Substitutions in a minibinder against bacterial 3-dehydroquinate dehydratase

Target, 3-dehydroquinate dehydratase from Bacteria: MKKILVINGPNLNLLGSRDPEIYGNKNLQDVERMLNKFLVENKLEKEFEVQFFQSNHEGDLIDFIQDNTKDTHAIIINPGGLTTVGFPLLDALIDSSKLSIEVHISDIHKREEFRRNSIFPNYCVSQISGMGIEGYIQALSDICKYPTEKNNGI
Starting minibinder, 66 residues: MVYLTINKERYDNDPVVRAMYDANYEGLLEKFKDQWEQGPDAVVEFVFESKEDYKKALEEAEKLLQ

Backbone model:
């Protein structure tokens, strides 16, 4: 079983109550359900599982990564309010050595100047921005389709 | 707009990363091969007007490989 962490930073607990033209009306529980549905519909649920986490506290996000590193295959991260300033969280990703994809629901390039420059591309292998919650599905699809080490099993 | 960026250094130097993106984006990477090869430090950025345009581009690129 390959575990994929789906980590959500500050303020993402308010998803579903924000401007629906920008974020839609779905919350993080809806995102988790959609990712699990993606796995089932593609017959991947016996090979992959997702584990969701959200906190407004950077330390909680760091601890979550550290507590789960041994059992983790890959990480999908939406840094939320830490996008331009979460250097300790970035260090936690680097130290985990896990393949990580950065996701943003909105188009971060339309944000104010001080919010536009994510620090996470320094380690994450890609960034998906502006697809709404479907960006999470795209990141999961990317992770699930790559070749695995066949000689060592899954 | 929808942005997909790929870290070229990680793609070029990590076979696992390369295999993942080849499996999902082979058509797009082939279509934009010249942009991809112009610099060792470049982040490759794909920009689409909407998520619908992104999905169409992936479908069209996949057909070109068949």

The target enzyme converts 3-dehydroquinate to 3-dehydroshikimate in the shikimate pathway. The binder lays its first strand along the target's strand residues S126 to S129, pairing backbone to backbone through Y3, T5 and N7. Its second helix covers a mostly greasy patch formed by L99, V125, I143 and Y146, with polar D142 and charged K145 at the edge. Its fourth helix sits over M131, E134 and Q138, where K51 and K55 both form salt bridges with E134.

Everything below comes from computed models, structures and outcomes alike, so each effect on binding is a prediction and not a measurement. Each variant is compared with the current lead, which at first is the starting design.

The first variant carries R10→L, in the binder's first helix. It is level with the current lead by the score, and the lead stays. R10's side chain hydrogen-bonds to the backbone of the target's Y123, while L10 packs against V125 instead. A greasy contact may simply make up for the lost polar one.

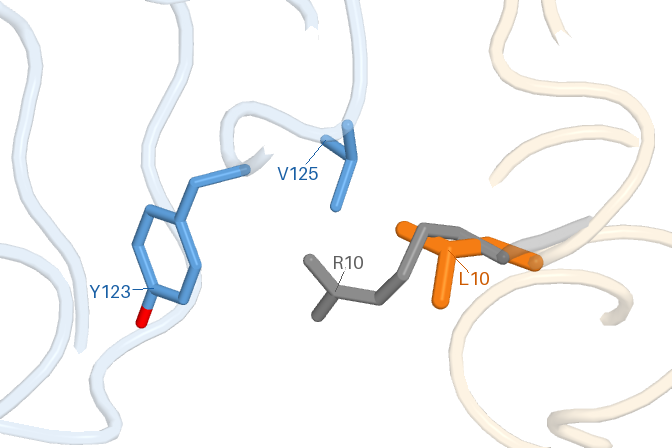
R10→L with the target's Y123 and V125; the old side chain is gray, the new one orange and the target's residues blue. Here and below, any dashes link polar atoms that lie close in one sampled model; the description keeps to bonds found in a majority of the models.

T5→E changes the middle of the binder's first strand. By the score it ranks about equal to the current lead, so it is not carried forward. The backbone pairing with the target's Q127 survives, and E5 adds a hydrogen bond to H109. That extra bond seems to bring little predicted gain, perhaps because a charged side chain gives up water to make it.

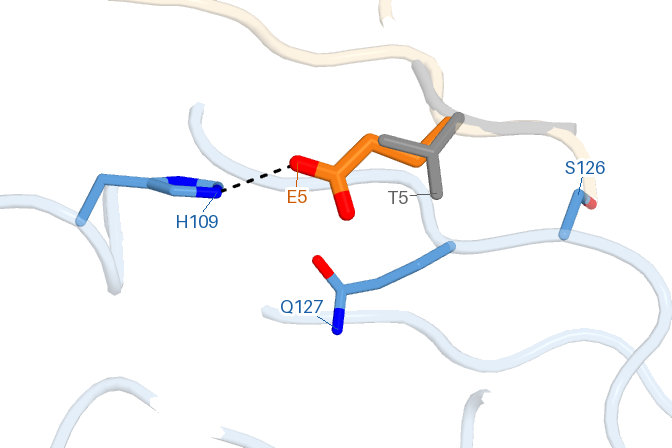
T5→E beside the target's H109, S126 and Q127.

Y3→E lies on the same strand, and the score cannot separate it from the current lead, which is kept. Y3 packs on the target's D107 and H109. E3 still touches H109 and now hydrogen-bonds to it, but its negative charge comes close to that of D107. Attraction and repulsion may roughly cancel.

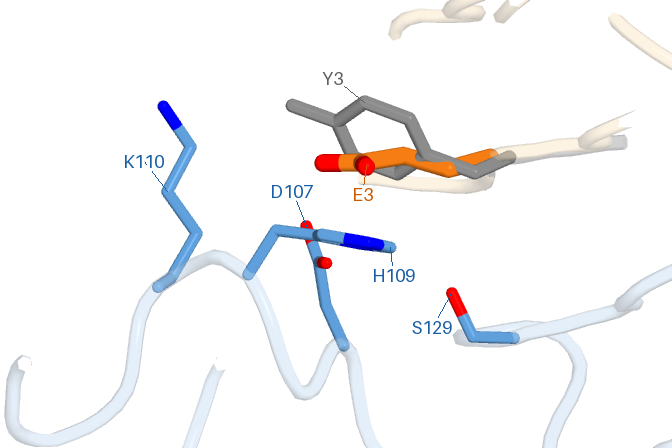
Y3→E near the target's D107, H109, K110 and S129.

With A23→E, in the second helix, the result is again a near tie by the score, and the lead is unchanged. A23 packs on the target's K145, whereas E23 makes only slight contact with it. Opposite charges could attract here, but the model shows no salt bridge, which may be why nothing is gained.

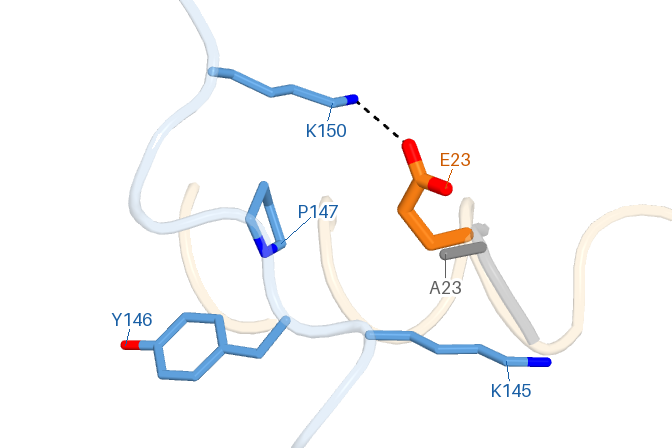
A23→E facing the target's K145, Y146, P147 and K150.

Y3→S returns to the first strand with a much smaller side chain. It, too, is neither superior nor inferior by the score, and the lead stays. The packing on D107 and H109 disappears, but the backbone pairing with the target's S129 holds. The ring's contacts therefore appear to add little at this edge.

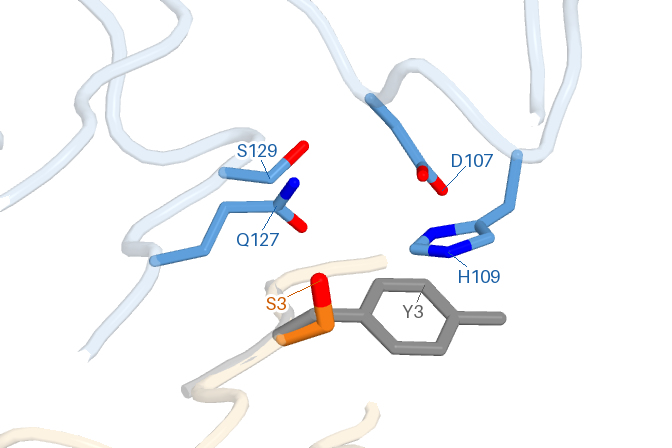
Y3→S with the target's D107, H109, Q127 and S129.

N24→R sits in the second helix, and by the score it matches the current lead without displacing it. N24's side chain hydrogen-bonds to the backbone of the target's D142 and packs on D142 and K145. R24 gives these up for a hydrogen bond to S141. One polar arrangement seems to replace another, with arginine's positive charge unlikely to favor K145.

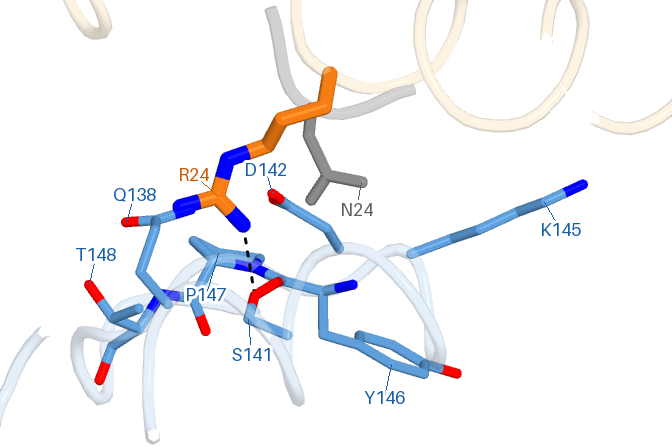
N24→R among the target's Q138, S141, D142, K145, Y146, P147 and T148.

Y54→F, in the fourth helix, removes a single hydroxyl group. This variant is superior by the score and becomes the current lead. Y54 packs on the target's M131 and Q138 and hydrogen-bonds to Q138; F54 keeps the packing and loses the bond. A likely reason is that a nonpolar ring pays less to leave water for a place beside methionine.

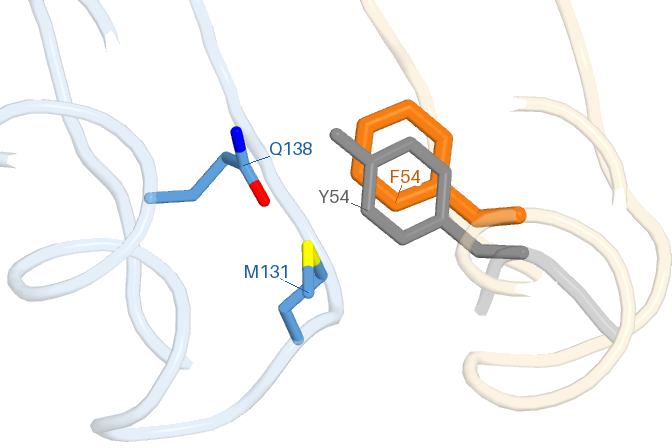
Y54→F against the target's M131 and Q138.

E45→P falls in the binder's second strand. By the score it draws with the current lead, which keeps E45. The glutamate's hydrogen bond to the target's H109 is gone, and P45 makes no lasting contact of its own. That bond, exposed or not, seems to count for little in the prediction.

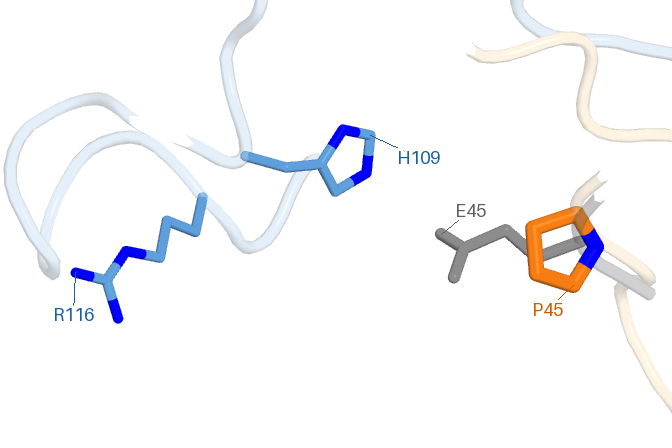
E45→P near the target's H109 and R116.

A19→M lengthens a side chain in the second helix, and the score places it alongside the current lead, not above it. The lead is retained. A19 has no stable contact with the target, while M19 packs on P147. More nonpolar contact is evidently not enough by itself; the flexible methionine may lose freedom in making it.

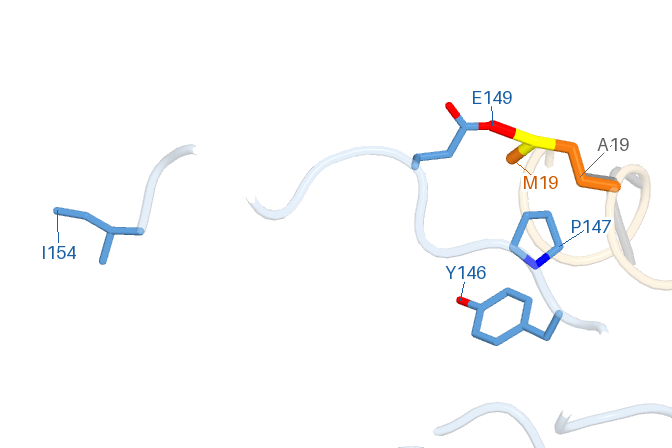
A19→M with the target's Y146, P147, E149 and I154.

M20→F, one residue along, is also about even with the current lead by the score, so M20 remains. F20 keeps L99 and D142 and reaches I101 and V125, but no longer packs on Y146. Nearby, Y21 loses its contacts with S126 and Y25 its hydrogen bond to Q138. The ring's new nonpolar contacts may be offset by these losses.

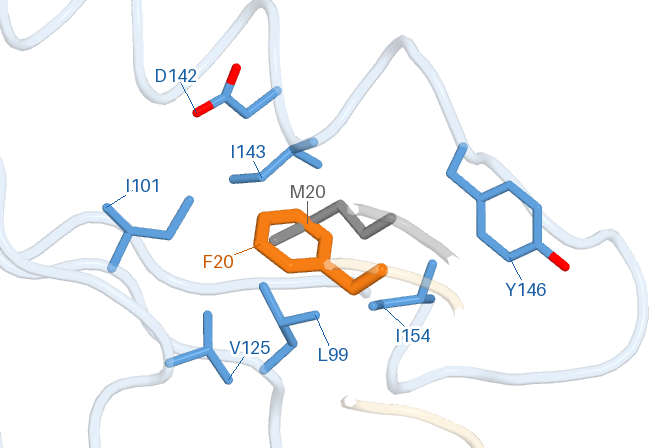
M20→F with the target's L99, I101, V125, D142, I143, Y146 and I154.

K55→Y swaps a charged side chain for an aromatic one in the fourth helix. By the score the variant is superior, and Y55 joins F54 in the current lead. K55's salt bridge with the target's E134 is lost, and Y55 packs on M131. Aromatic contact with the nonpolar methionine probably outweighs a salt bridge that water can weaken.

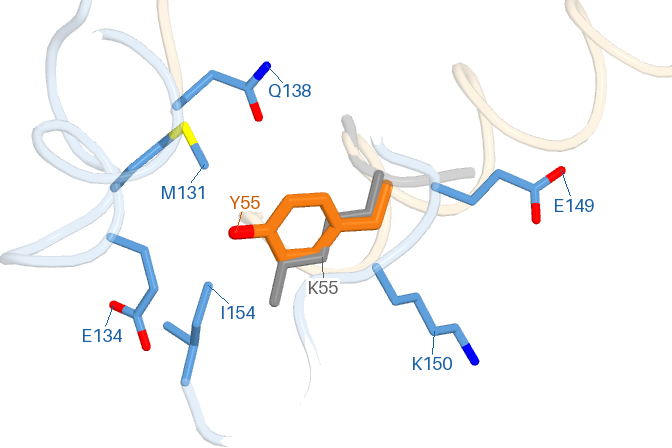
K55→Y beside the target's M131, E134, Q138, E149, K150 and I154.

Y25→S shrinks a side chain in the second helix, and the variant is inferior by the score; Y25 stays. The tyrosine hydrogen-bonds to the target's Q138 and D142 and packs on D142, but S25 reaches none of them. Neighboring contacts at D107 and D142 also go, while E62 gains a salt bridge with K145. Serine is probably too small to fill the tyrosine's place.

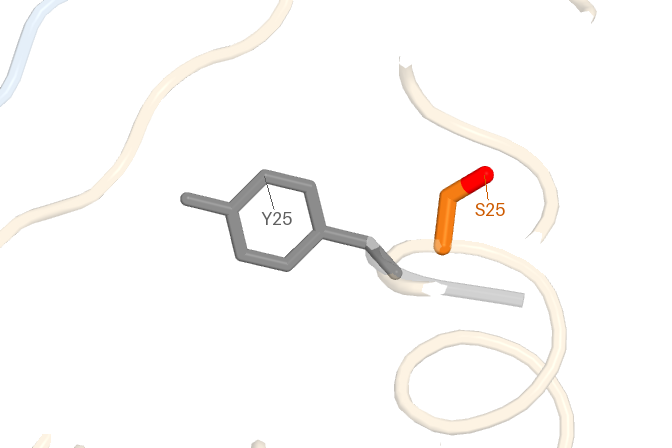
Y25→S, with the old binder laid onto the new pose and no target residue close enough to be drawn.

Y3→D and R10→T are made together, in the first strand and first helix. The pair is far inferior by the score, and neither is carried forward. The model does not settle on a dependable placement, so there are no new contacts to read. In the lead, Y3 pairs with the target's S129 and R10 reaches Y123 and V125. Neither substitution is tested alone, so the drop cannot be assigned.

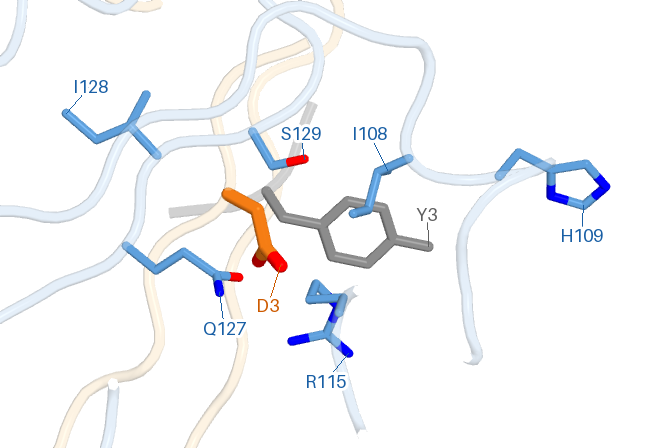
Y3→D, laid onto the earlier design's pose, near the target's I108, H109, R115, Q127, I128 and S129.

Y55→V revisits the fourth helix with a smaller nonpolar side chain. It comes out inferior by the score, and Y55 is kept. The tyrosine's packing on the target's M131 vanishes, leaving V55 without a steady partner. Being nonpolar is apparently not sufficient here; the side chain also needs size.

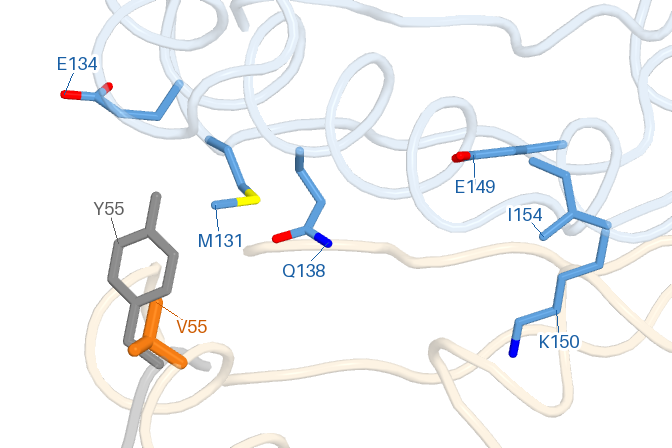
Y55→V with the target's M131, E134, Q138, E149, K150 and I154.

A19→Q and Y21→L are introduced together in the second helix. The double variant is far superior by the score, and both enter the current lead. Q19, like A19, only grazes the target's K145. L21 keeps Y21's packing on V125 but drops its contacts with S126, including a hydrogen bond. Leucine may suit V125 without a hydroxyl to satisfy, yet the contacts do not account for so large a gain, and the two effects are not separated.

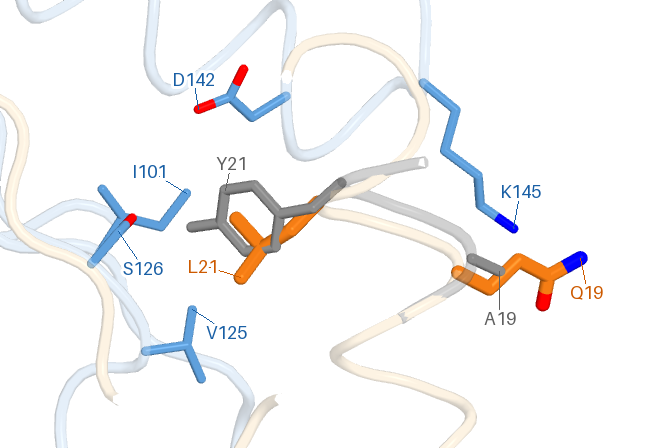
Y21→L and A19→Q with the target's I101, V125, S126, D142 and K145.

M20→F is tried again, now beside Q19, L21 and Y55. This time it is superior by the score, and F20 is carried forward. The ring keeps the methionine's contacts with L99, I101, D142 and I143 and adds V125 and Y146, while Q19 also engages Y146. A broad aromatic side chain seems to cover this greasy patch well once its surroundings allow it, though which neighbor matters is not shown.

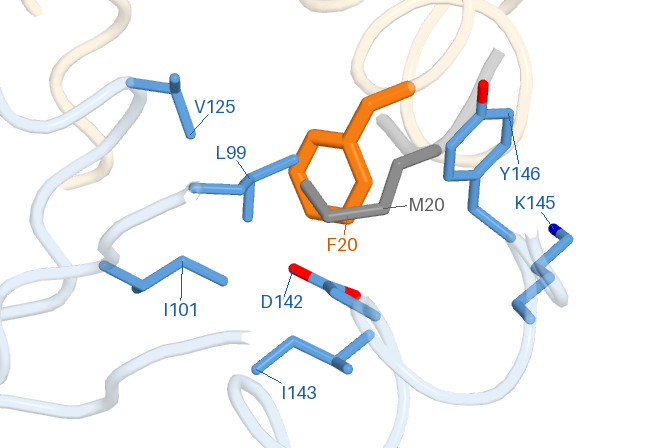
M20→F against the target's L99, I101, V125, D142, I143, K145 and Y146.

A23→Q is level with the current lead by the score, and A23 remains. The alanine packs on the target's Y146; Q23 packs on K145 instead. Q19 loses its hydrogen bond to Y146, and N24 its packing on K145. The longer polar side chain may merely trade one set of edge contacts for another.

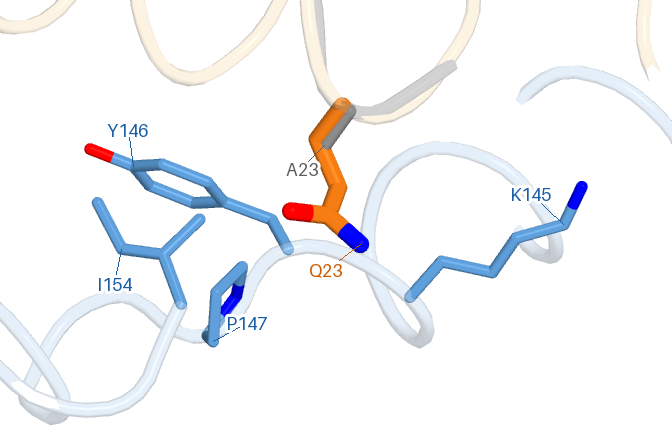
A23→Q near the target's K145, Y146, P147 and I154.

V2→S and L21→M are combined, one in the first strand and one in the second helix. Together they are inferior by the score, and the lead keeps V2 and L21. V2 packs on the target's M131, while S2 hydrogen-bonds to the backbone of G130. M21 actually packs more firmly on V125 than L21 does. Losing nonpolar contact at M131 is a plausible cause, but the pair leaves it unproven.

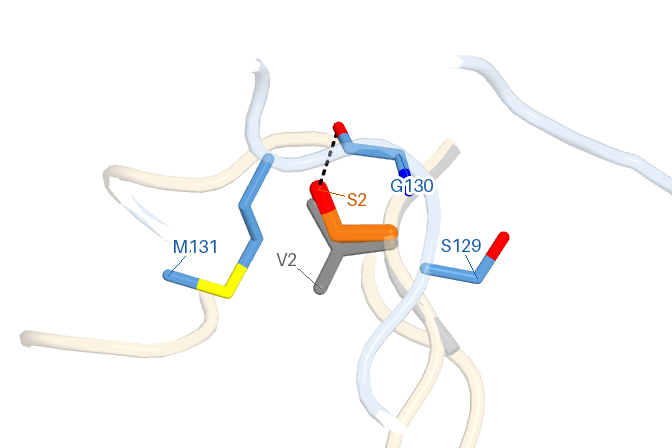
V2→S with the target's S129, G130 and M131.

L58→F enlarges a side chain in the fourth helix. By the score this variant is far inferior, and L58 stays. The leucine only brushes the target's Q138, and F58 has no lasting contact. So small a change at the interface does not explain the size of the drop; the bulkier ring may fit poorly in its surroundings.

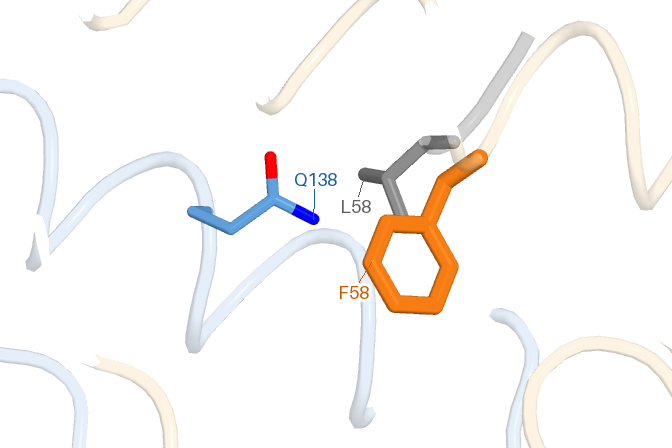
L58→F beside the target's Q138.

The overall best design carries A19→Q, M20→F, Y21→L, Y54→F and K55→Y, and is far superior to the starting design by the score: MVYLTINKERYDNDPVVRQFLDANYEGLLEKFKDQWEQGPDAVVEFVFESKEDFYKALEEAEKLLQ

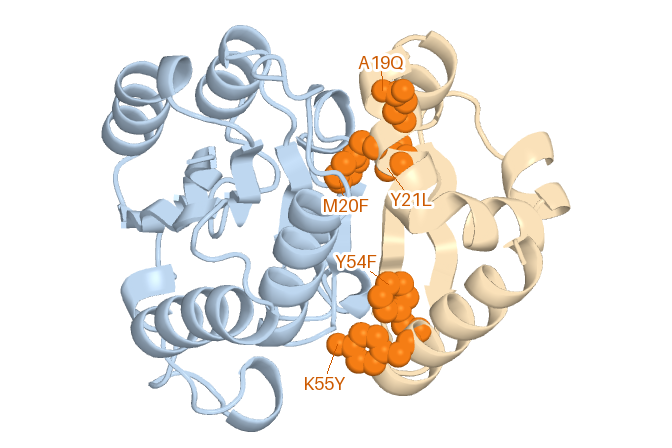
The whole final complex, with the target in pale blue, the binder in pale orange and the side chains that differ from the start as orange spheres.

What does this target want from a binder? The predictions favor nonpolar and aromatic side chains over the target's M131. F54 outranks tyrosine there, and Y55 outranks both lysine and valine, so at position 55 size matters as well as greasiness. In the final model Y55 also hydrogen-bonds to E134, and K51 still forms its salt bridge with that residue, though position 51 is never varied. V2 adds nonpolar contact with M131, and keeping it is sensible, but its replacement is tested only alongside L21→M.

The patch of L99, I101, V125, I143 and Y146 favors a large aromatic side chain at position 20, but only in the right setting: the same phenylalanine is neutral in one lead and helpful in a later one. Q19 and L21 are favored as a pair, with their separate shares unknown. Y25 is worth keeping for its contacts with D142, since serine there is predicted to weaken binding.

Along the first strand, backbone pairing persists when Y3 becomes glutamate or serine and when T5 becomes glutamate, all with little predicted effect. These side chains look open to change, with one caution: Y3→D together with R10→T fails badly, although R10→L alone is neutral. Positions 23, 24 and 45 also tolerate the changes tried, so contacts at K145, or with H109 through position 45, look like poor places to seek large gains.

The predictions therefore advise against shrinking Y25 or Y55, enlarging L58, or counting a new hydrogen bond as a gain in itself. They favor filling the greasy surfaces around M131 and V125 with well-sized nonpolar or aromatic side chains, while leaving the strand pairing intact.